Scientist: The target is an ArsR family transcriptional regulator from Streptomyces: MKTQEQDWDAEAAERAVAVLKAVSDPSRYRLLWELSHGEMPVGALAETLGAHLAATSQHLAKLRAAGLVSSRREGTRVFYRTAGTHIRGLLEEVALVADHPGDPPPPTPPTP

The starting nanobody, numbered sequentially rather than by an antibody scheme, is: QVQLVESGGGLVQAGASLRLSCAASGSISDNGLGYMGWYRQAPGKQRELVAAITLSAGSPNYADSVKGRFTISRDRAKNMVYLQMNSLKPEDTAVYYCNFKEFSKDKTYDSWGQGTQVTVSS

Structure prediction before any mutation:
Amino acid sequence: MKTQEQDWDAEAAERAVAVLKAVSDPSRYRLLWELSHGEMPVGALAETLGAHLAATSQHLAKLRAAGLVSSRREGTRVFYRTAGTHIRGLLEEVALVADHPGDPPPPTPPTP
Amino acid sequence: QVQLVESGGGLVQAGASLRLSCAASGSISDNGLGYMGWYRQAPGKQRELVAAITLSAGSPNYADSVKGRFTISRDRAKNMVYLQMNSLKPEDTAVYYCNFKEFSKDKTYDSWGQGTQVTVSS
């Protein structure tokens, strides 16, 4: 049986959609932005959001499940970081798109 | 906290090339998240994005009107961004502004240069 005869890769699309769903929440977006500037303990992240530690931990768990952040334990503290080098580029492209939302309409051929 | 100085503008004939340079100085983060780029404003028109390059990934982006003719590039070591403008048209006549947008934990910094005039005569 041949594989990948089609242009569309549904499994890759599902993985991509999971990433987008994870970042589509304002709190999770904020957390990812904060972590893109450096590793932080969960307590500081909760303070940044103005949220309880439990709610912040739930957001971070969703980001981790999507492969966007990882954590490590140091004594009694848990530190989070972005999981890969491409996360910063993703955030930059989102910001650029958000800052320039008006795509030009498709060109209409001139009608002399 | 970032100062931007454009250079390289001038008066040229249609079809010519120019290279714009933007020198960035001041409190620049080595690991800043954001983008640098060029906007232009012709008389009586709104300022429009021409080209941008992301700071971390280095991904270029272009307005449709300049795609294929203009190339943006960056020298990270010198904190320079360049706009190579080929096949210039009278419609490219504008003041060109360098922009640096950096996102920090709590703030967005949005710095602009004073602009450099590009005039393309027919």

Colleague: Every structure and binding outcome here is a computed prediction, with no measurement behind it.

Scientist: In the binder's CDR1, Gly34 makes a backbone hydrogen bond to target Glu92. Say what Gly34→Leu does to the interaction.

Colleague: It's predicted to loosen it greatly, leaving no reliable pose. There may be no room for a side chain so close to Glu92. The starting design remains our template.

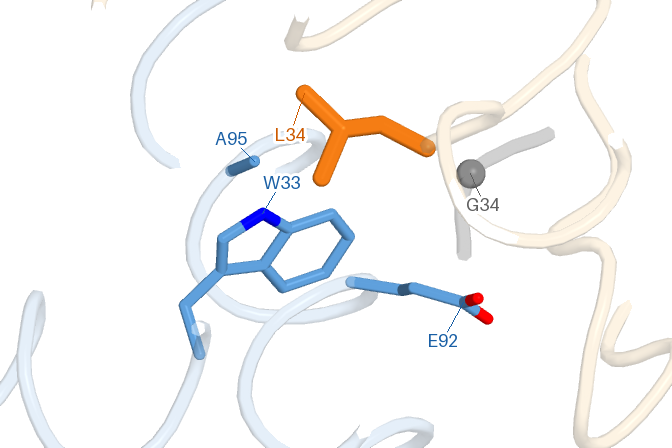
Gly34→Leu near target Trp33, Glu92 and Ala95, with the old residue gray, the new one orange and target residues blue. The close-ups each come from a single predicted structure, whose polar contacts are dashed; only those that persist from model to model count as bonds in the text.

Scientist: Lys105 in CDR3 rests against target Glu34. Would Lys105→Tyr hurt binding?

Colleague: No, likely no real effect. Tyrosine keeps that contact and also packs and hydrogen-bonds with target Arg30, perhaps offsetting the lost charge. The template stays.

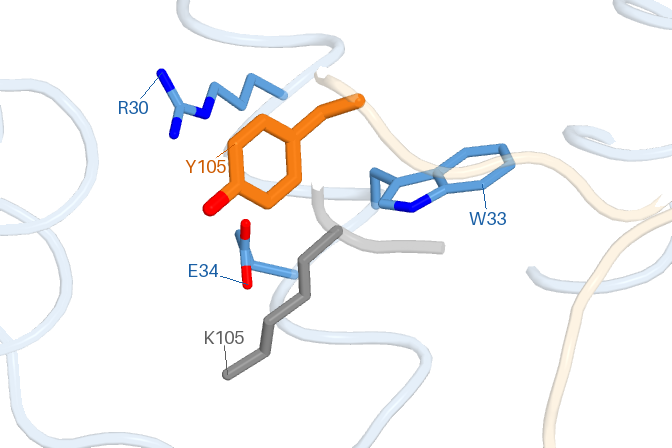
Lys105→Tyr by target Arg30, Trp33 and Glu34, with the old binder overlaid on the new pose.

Scientist: In CDR2, Ser56 hydrogen-bonds to target Arg88 and, through its backbone, Glu92; Ser59 grazes target Glu93. True or false: Ser56→Ala with Ser59→Gly weakens binding.

Colleague: True, as modelled, and the pose becomes uncertain. Losing the Ser56 hydroxyl or loosening the loop with glycine could be responsible.

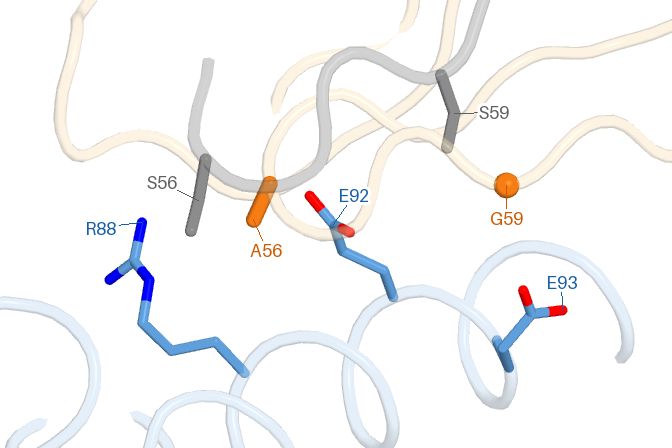
Ser56→Ala and Ser59→Gly with target Arg88, Glu92 and Glu93.

Scientist: CDR1's Tyr35 lies against target Leu96, Asp99 and His100, hydrogen-bonding to Asp99. What's the likely effect of Tyr35→Arg plus Ser56→Arg, at the serine bonded to Arg88 and Glu92?

Colleague: Likely no real change, so neither is kept. The pose shifts: Arg35 retains only Leu96, while Arg56 packs on Glu92 and the like-charged Arg88. Binder Tyr39 loses target His100, but binder Lys101 bonds to it, so gains may balance losses.

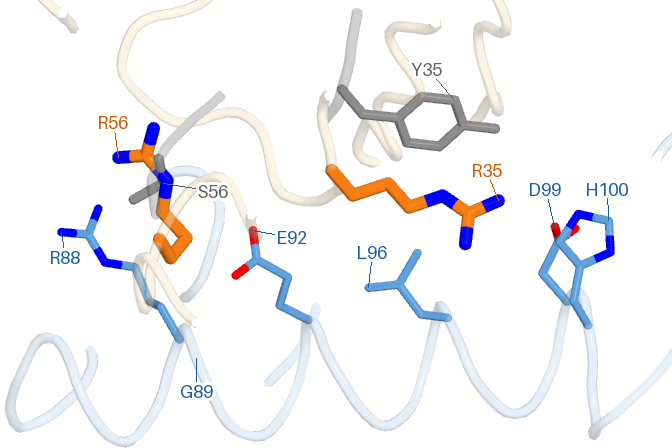
Tyr35→Arg and Ser56→Arg with target Arg88, Glu92, Leu96, Asp99 and His100.

Scientist: Say what Ser59→Thr does, at that glancing contact with target Glu93.

Colleague: Nothing notable; the predicted interaction holds, though binder Lys105 leaves target Glu34. Threonine also just brushes Glu93, suggesting a peripheral position. We keep serine.

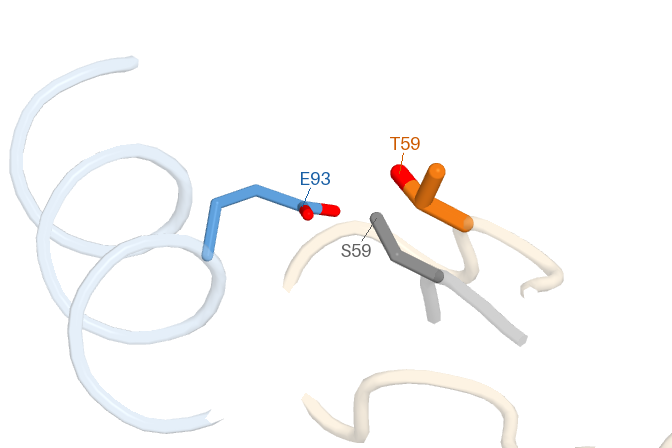
Ser59→Thr beside target Glu93.

Scientist: CDR1's Leu33 nestles among target Trp33, Ser36, His37, Arg88 and Glu92. Would Leu33→Trp hurt?

Colleague: No, little change is expected. The ring adds target Leu91 and a hydrogen bond to His37, but binder Ser56 trades its Arg88 bond for Glu92, and Lys105 loses target Glu34. The site apparently accepts bulk without rewarding it, so leucine stays.

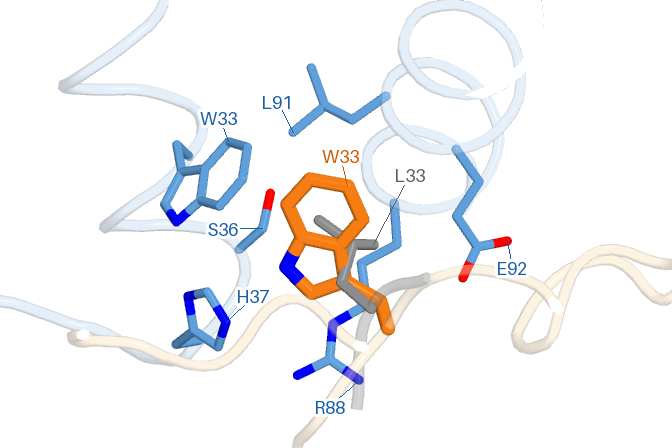
Leu33→Trp among target Trp33, Ser36, His37, Arg88, Leu91 and Glu92.

Scientist: CDR2's Thr54 leans on target Glu92, and Lys105 on target Glu34. True or false: Thr54→Lys with Lys105→Pro weakens binding.

Colleague: True, this mutant is predicted to be weaker, with no settled pose. Lysine may crowd Glu92 despite its complementary charge, or proline may distort CDR3.

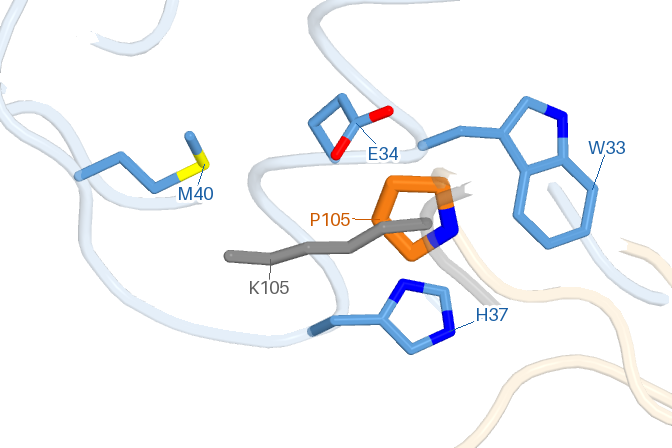
Lys105→Pro near target Trp33, Glu34, His37 and Met40, with the mutant overlaid on the template's pose.

Scientist: Tyr35 covers target Leu96, Asp99 and His100, and CDR2's Leu55 bonds to target Glu92 through its backbone. What's the likely effect of Tyr35→Thr with Leu55→Phe?

Colleague: Likely a loss, with no dependable placement. Threonine may lack the reach of tyrosine or arginine, though the phenylalanine could also contribute.

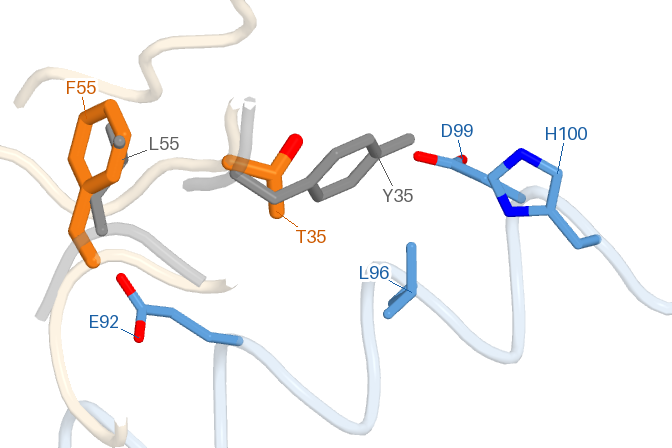
Tyr35→Thr and Leu55→Phe near target Glu92, Leu96, Asp99 and His100, overlaid on the template's pose.

Scientist: Thr54 and Leu55 both meet target Glu92. Say what Thr54→Pro with Leu55→Ile does.

Colleague: It loosens the predicted interaction sharply, and no clear pose emerges. Proline and branched isoleucine both restrict the backbone, which may spoil the loop's fit around Glu92.

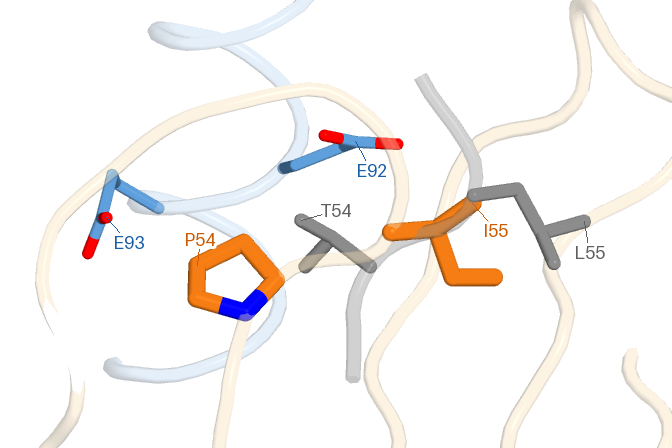
Thr54→Pro and Leu55→Ile with target Glu92 and Glu93.

Scientist: Would Thr54→Asn, at that same Glu92 contact, hurt alongside Ser104→Val, where CDR3 skims target His37?

Colleague: Yes, it's predicted to hurt badly, with the docking unresolved. Every Thr54 replacement has fared poorly, hinting that threonine fits closely, but each came with a second edit.

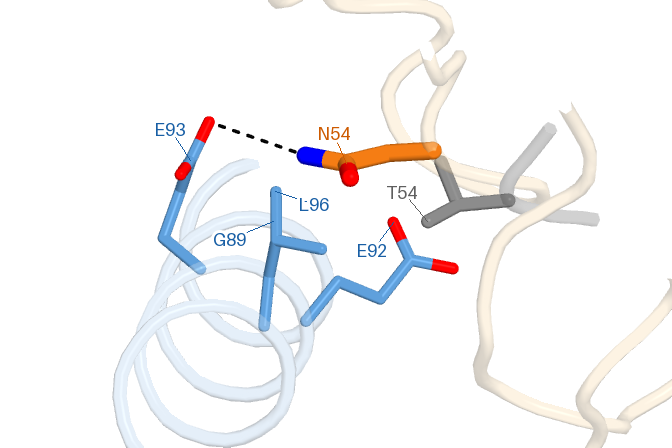
Thr54→Asn near target Gly89, Glu92, Glu93 and Leu96.

Scientist: The backbones of Asn31 in CDR1 and Ala57 in CDR2 bond to target Arg88 and Glu92, respectively. True or false: Asn31→Glu with Ala57→His weakens binding.

Colleague: True in the predictions, which give no trustworthy pose. Glutamate might suit Arg88, but either larger side chain could disturb those backbone bonds.

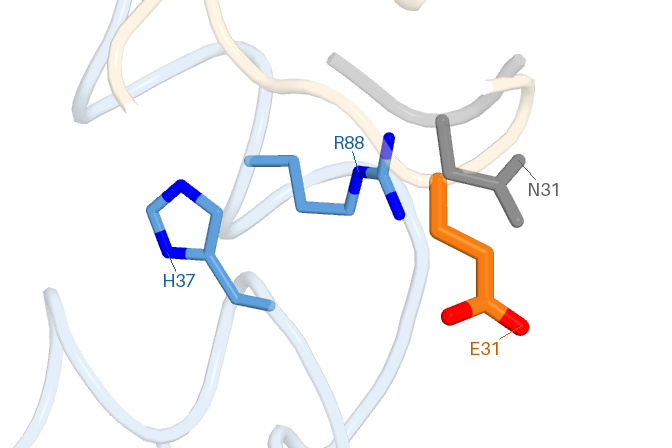
Asn31→Glu near target His37 and Arg88.

Scientist: Leu33 sits between target Trp33, His37 and Arg88, and Ser56 bonds to Arg88 and Glu92. What's the likely effect of Leu33→Val with Ser56→Arg?

Colleague: Likely a large loss, without a credible pose. Arg56 was tolerated in another pairing, so valine underfilling the site is a suspect, though unproven.

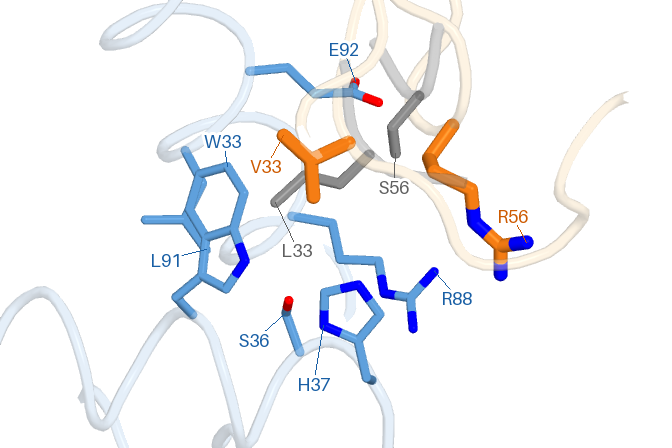
Leu33→Val and Ser56→Arg with target Trp33, His37, Arg88, Leu91 and Glu92.

Scientist: CDR1's Gly32 brushes target Arg88 and Glu92. CDR3's Phe103 contacts target Trp33 and Ala95, with a backbone bond to His37. Say what Gly32→Ile with Phe103→Asp does.

Colleague: It loosens the modelled interaction and leaves the pose in doubt. Isoleucine may strain CDR1, or aspartate may be repelled by target Asp99.

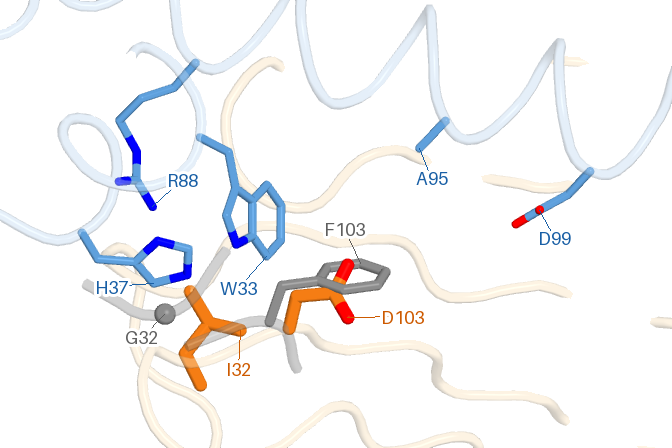
Gly32→Ile and Phe103→Asp with target Trp33, His37, Arg88, Ala95 and Asp99.

Scientist: Back at the glycine bonded to target Glu92, would Gly34→Tyr hurt?

Colleague: Yes, severely, by prediction, and no firm pose remains. Leucine and tyrosine each do this alone, suggesting the position needs glycine's small size or backbone freedom.

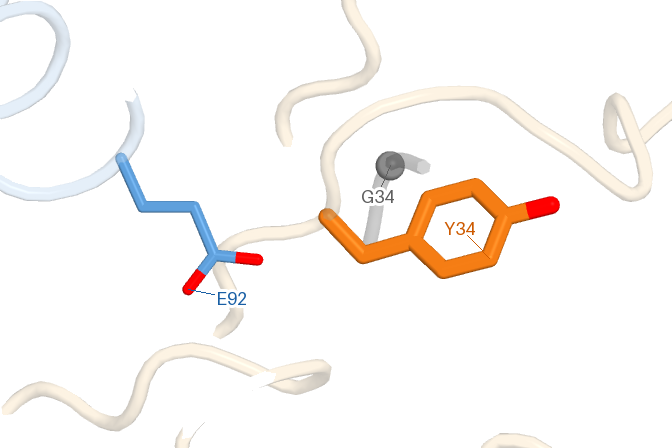
Gly34→Tyr beside target Glu92.

Scientist: Leu33 packs around target His37 and Arg88, and Ala57's backbone bonds to Glu92. True or false: Leu33→Tyr with Ala57→Asp weakens binding.

Colleague: True, it's predicted to be much weaker, with no convincing placement. Since tryptophan fits at 33, bulk alone seems an unlikely cause. Aspartate near acidic Glu92, or a buried tyrosine hydroxyl, might explain it.

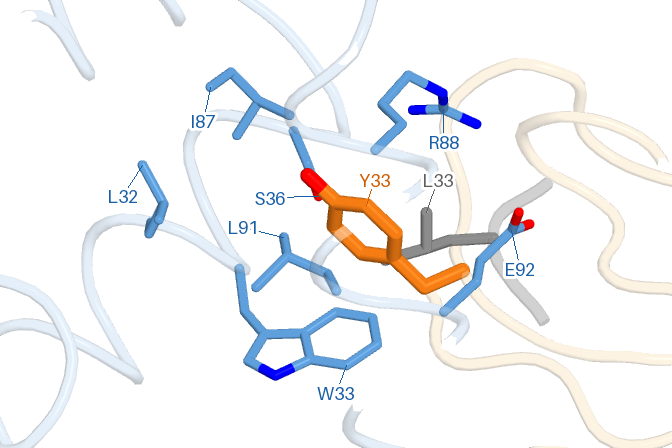
Leu33→Tyr near target Trp33, Ser36, Arg88, Leu91 and Glu92, overlaid on the template's pose.

Scientist: Leu55 bonds to target Glu92, and Phe103 meets target Trp33, Ala95 and His37. What's the likely effect of Leu55→His with Phe103→Ser?

Colleague: Likely a gain, and this mutant becomes the template. Both backbone bonds survive, and Ser103 keeps Trp33 but loses Ala95. Binder Ser56 gains a bond to Glu92 while Ala57 loses its own. These contacts don't clearly explain the improvement.

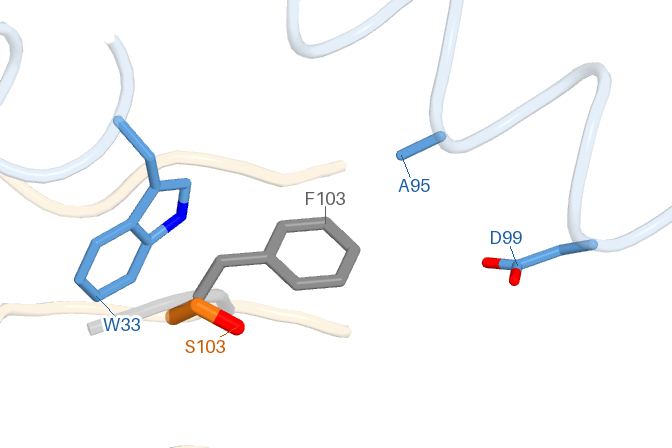
Phe103→Ser near target Trp33, Ala95 and Asp99.

Scientist: In this template, Lys105 rests on target His37. Say what Lys105→Arg does.

Colleague: It tightens the predicted interaction, and we carry it forward. Arginine forms a salt bridge with target Glu34, bonds to the backbones of Glu34 and Gly38, and packs on His37 and Met40. Its broad guanidinium group probably engages more partners than lysine's amine can.

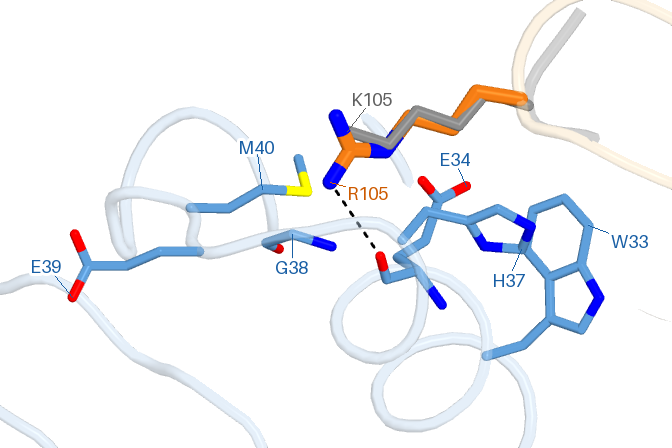
Lys105→Arg with target Glu34, His37, Gly38 and Met40, the old binder overlaid on the new pose.

Scientist: Asn31's backbone bonds to target Arg88, and Leu33 touches target Trp33, His37, Arg88, Leu91 and Glu92. Would Asn31→Glu with Leu33→Glu hurt?

Colleague: Yes, a steep drop is expected, with no assured pose. Glu33 would put negative charge in a partly hydrophobic site beside Glu92, though Glu31 may share the blame.

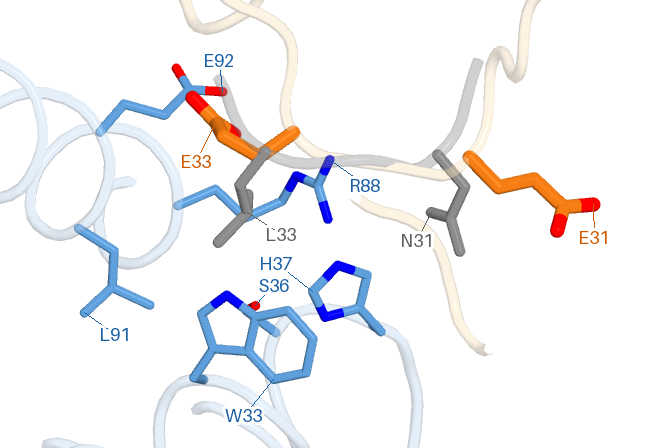
Asn31→Glu and Leu33→Glu near target Trp33, His37, Arg88, Leu91 and Glu92, overlaid on the template's pose.

Scientist: His55 now only grazes target Glu92, and CDR3's Tyr109 has no lasting target contact. True or false: His55→Leu with Tyr109→Glu weakens binding.

Colleague: False, it's predicted to be stronger, and becomes the template. Leu55 and Ala57 regain backbone bonds to Glu92, while Ser56 gives up its side-chain bond there and packs on target Arg88. CDR2 may sit better, but Glu109, still without steady contact, could help indirectly.

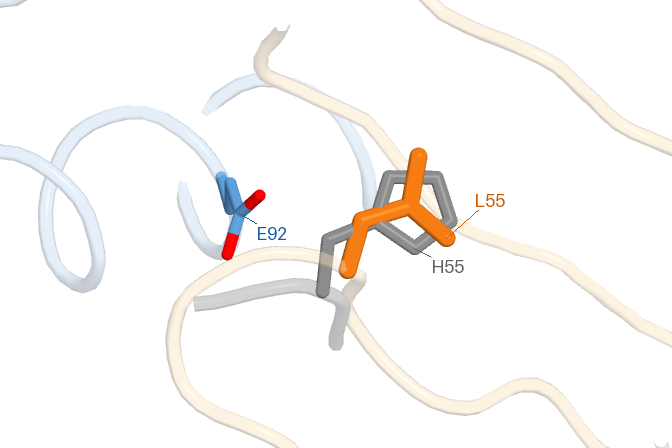
His55→Leu beside target Glu92.

Scientist: Which design is best overall?

Colleague: That mutant, carrying Phe103→Ser, Lys105→Arg and Tyr109→Glu, with Leu55 restored. It's predicted to bind far better than the start, with moderate confidence in the interface: QVQLVESGGGLVQAGASLRLSCAASGSISDNGLGYMGWYRQAPGKQRELVAAITLSAGSPNYADSVKGRFTISRDRAKNMVYLQMNSLKPEDTAVYYCNFKESSRDKTEDSWGQGTQVTVSS

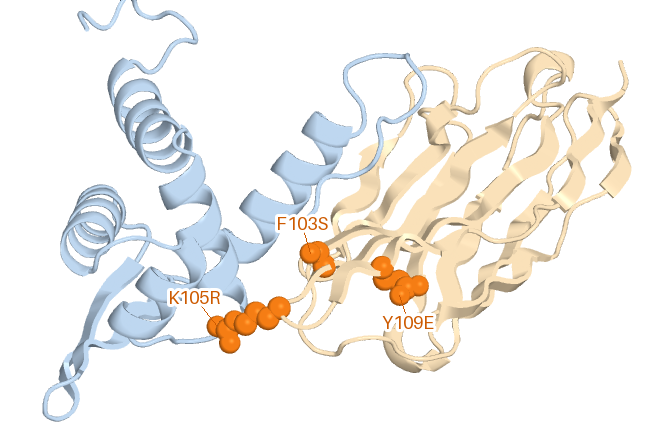
The final complex, with the target pale blue, the binder pale orange and side chains that differ from the start as orange spheres.

Scientist: So what does this target want from a binder?

Colleague: The predictions favor loops that hold target Glu92 and Arg88 largely through backbone hydrogen bonds. On the binder, keep Gly34, a sizeable hydrophobic residue such as Leu33, and probably Asn31, Gly32 and the CDR2 stretch from Thr54 to Ala57.

Binder Tyr35, framework Tyr39 and Leu49, and CDR2's Ala52 and Asn61 cover the target's Leu96 to His100 patch, while Lys101 pairs with target Asp99. In CDR3, a small serine suffices at 103, and arginine at 105, facing target Glu34, is the only gain traced to a single edit.

Avoid bulk at binder position 34. More tentatively, since the evidence comes from paired edits, avoid replacing Thr54, shrinking Leu33, or putting acidic side chains at 33 or 57, close to the target's Glu92.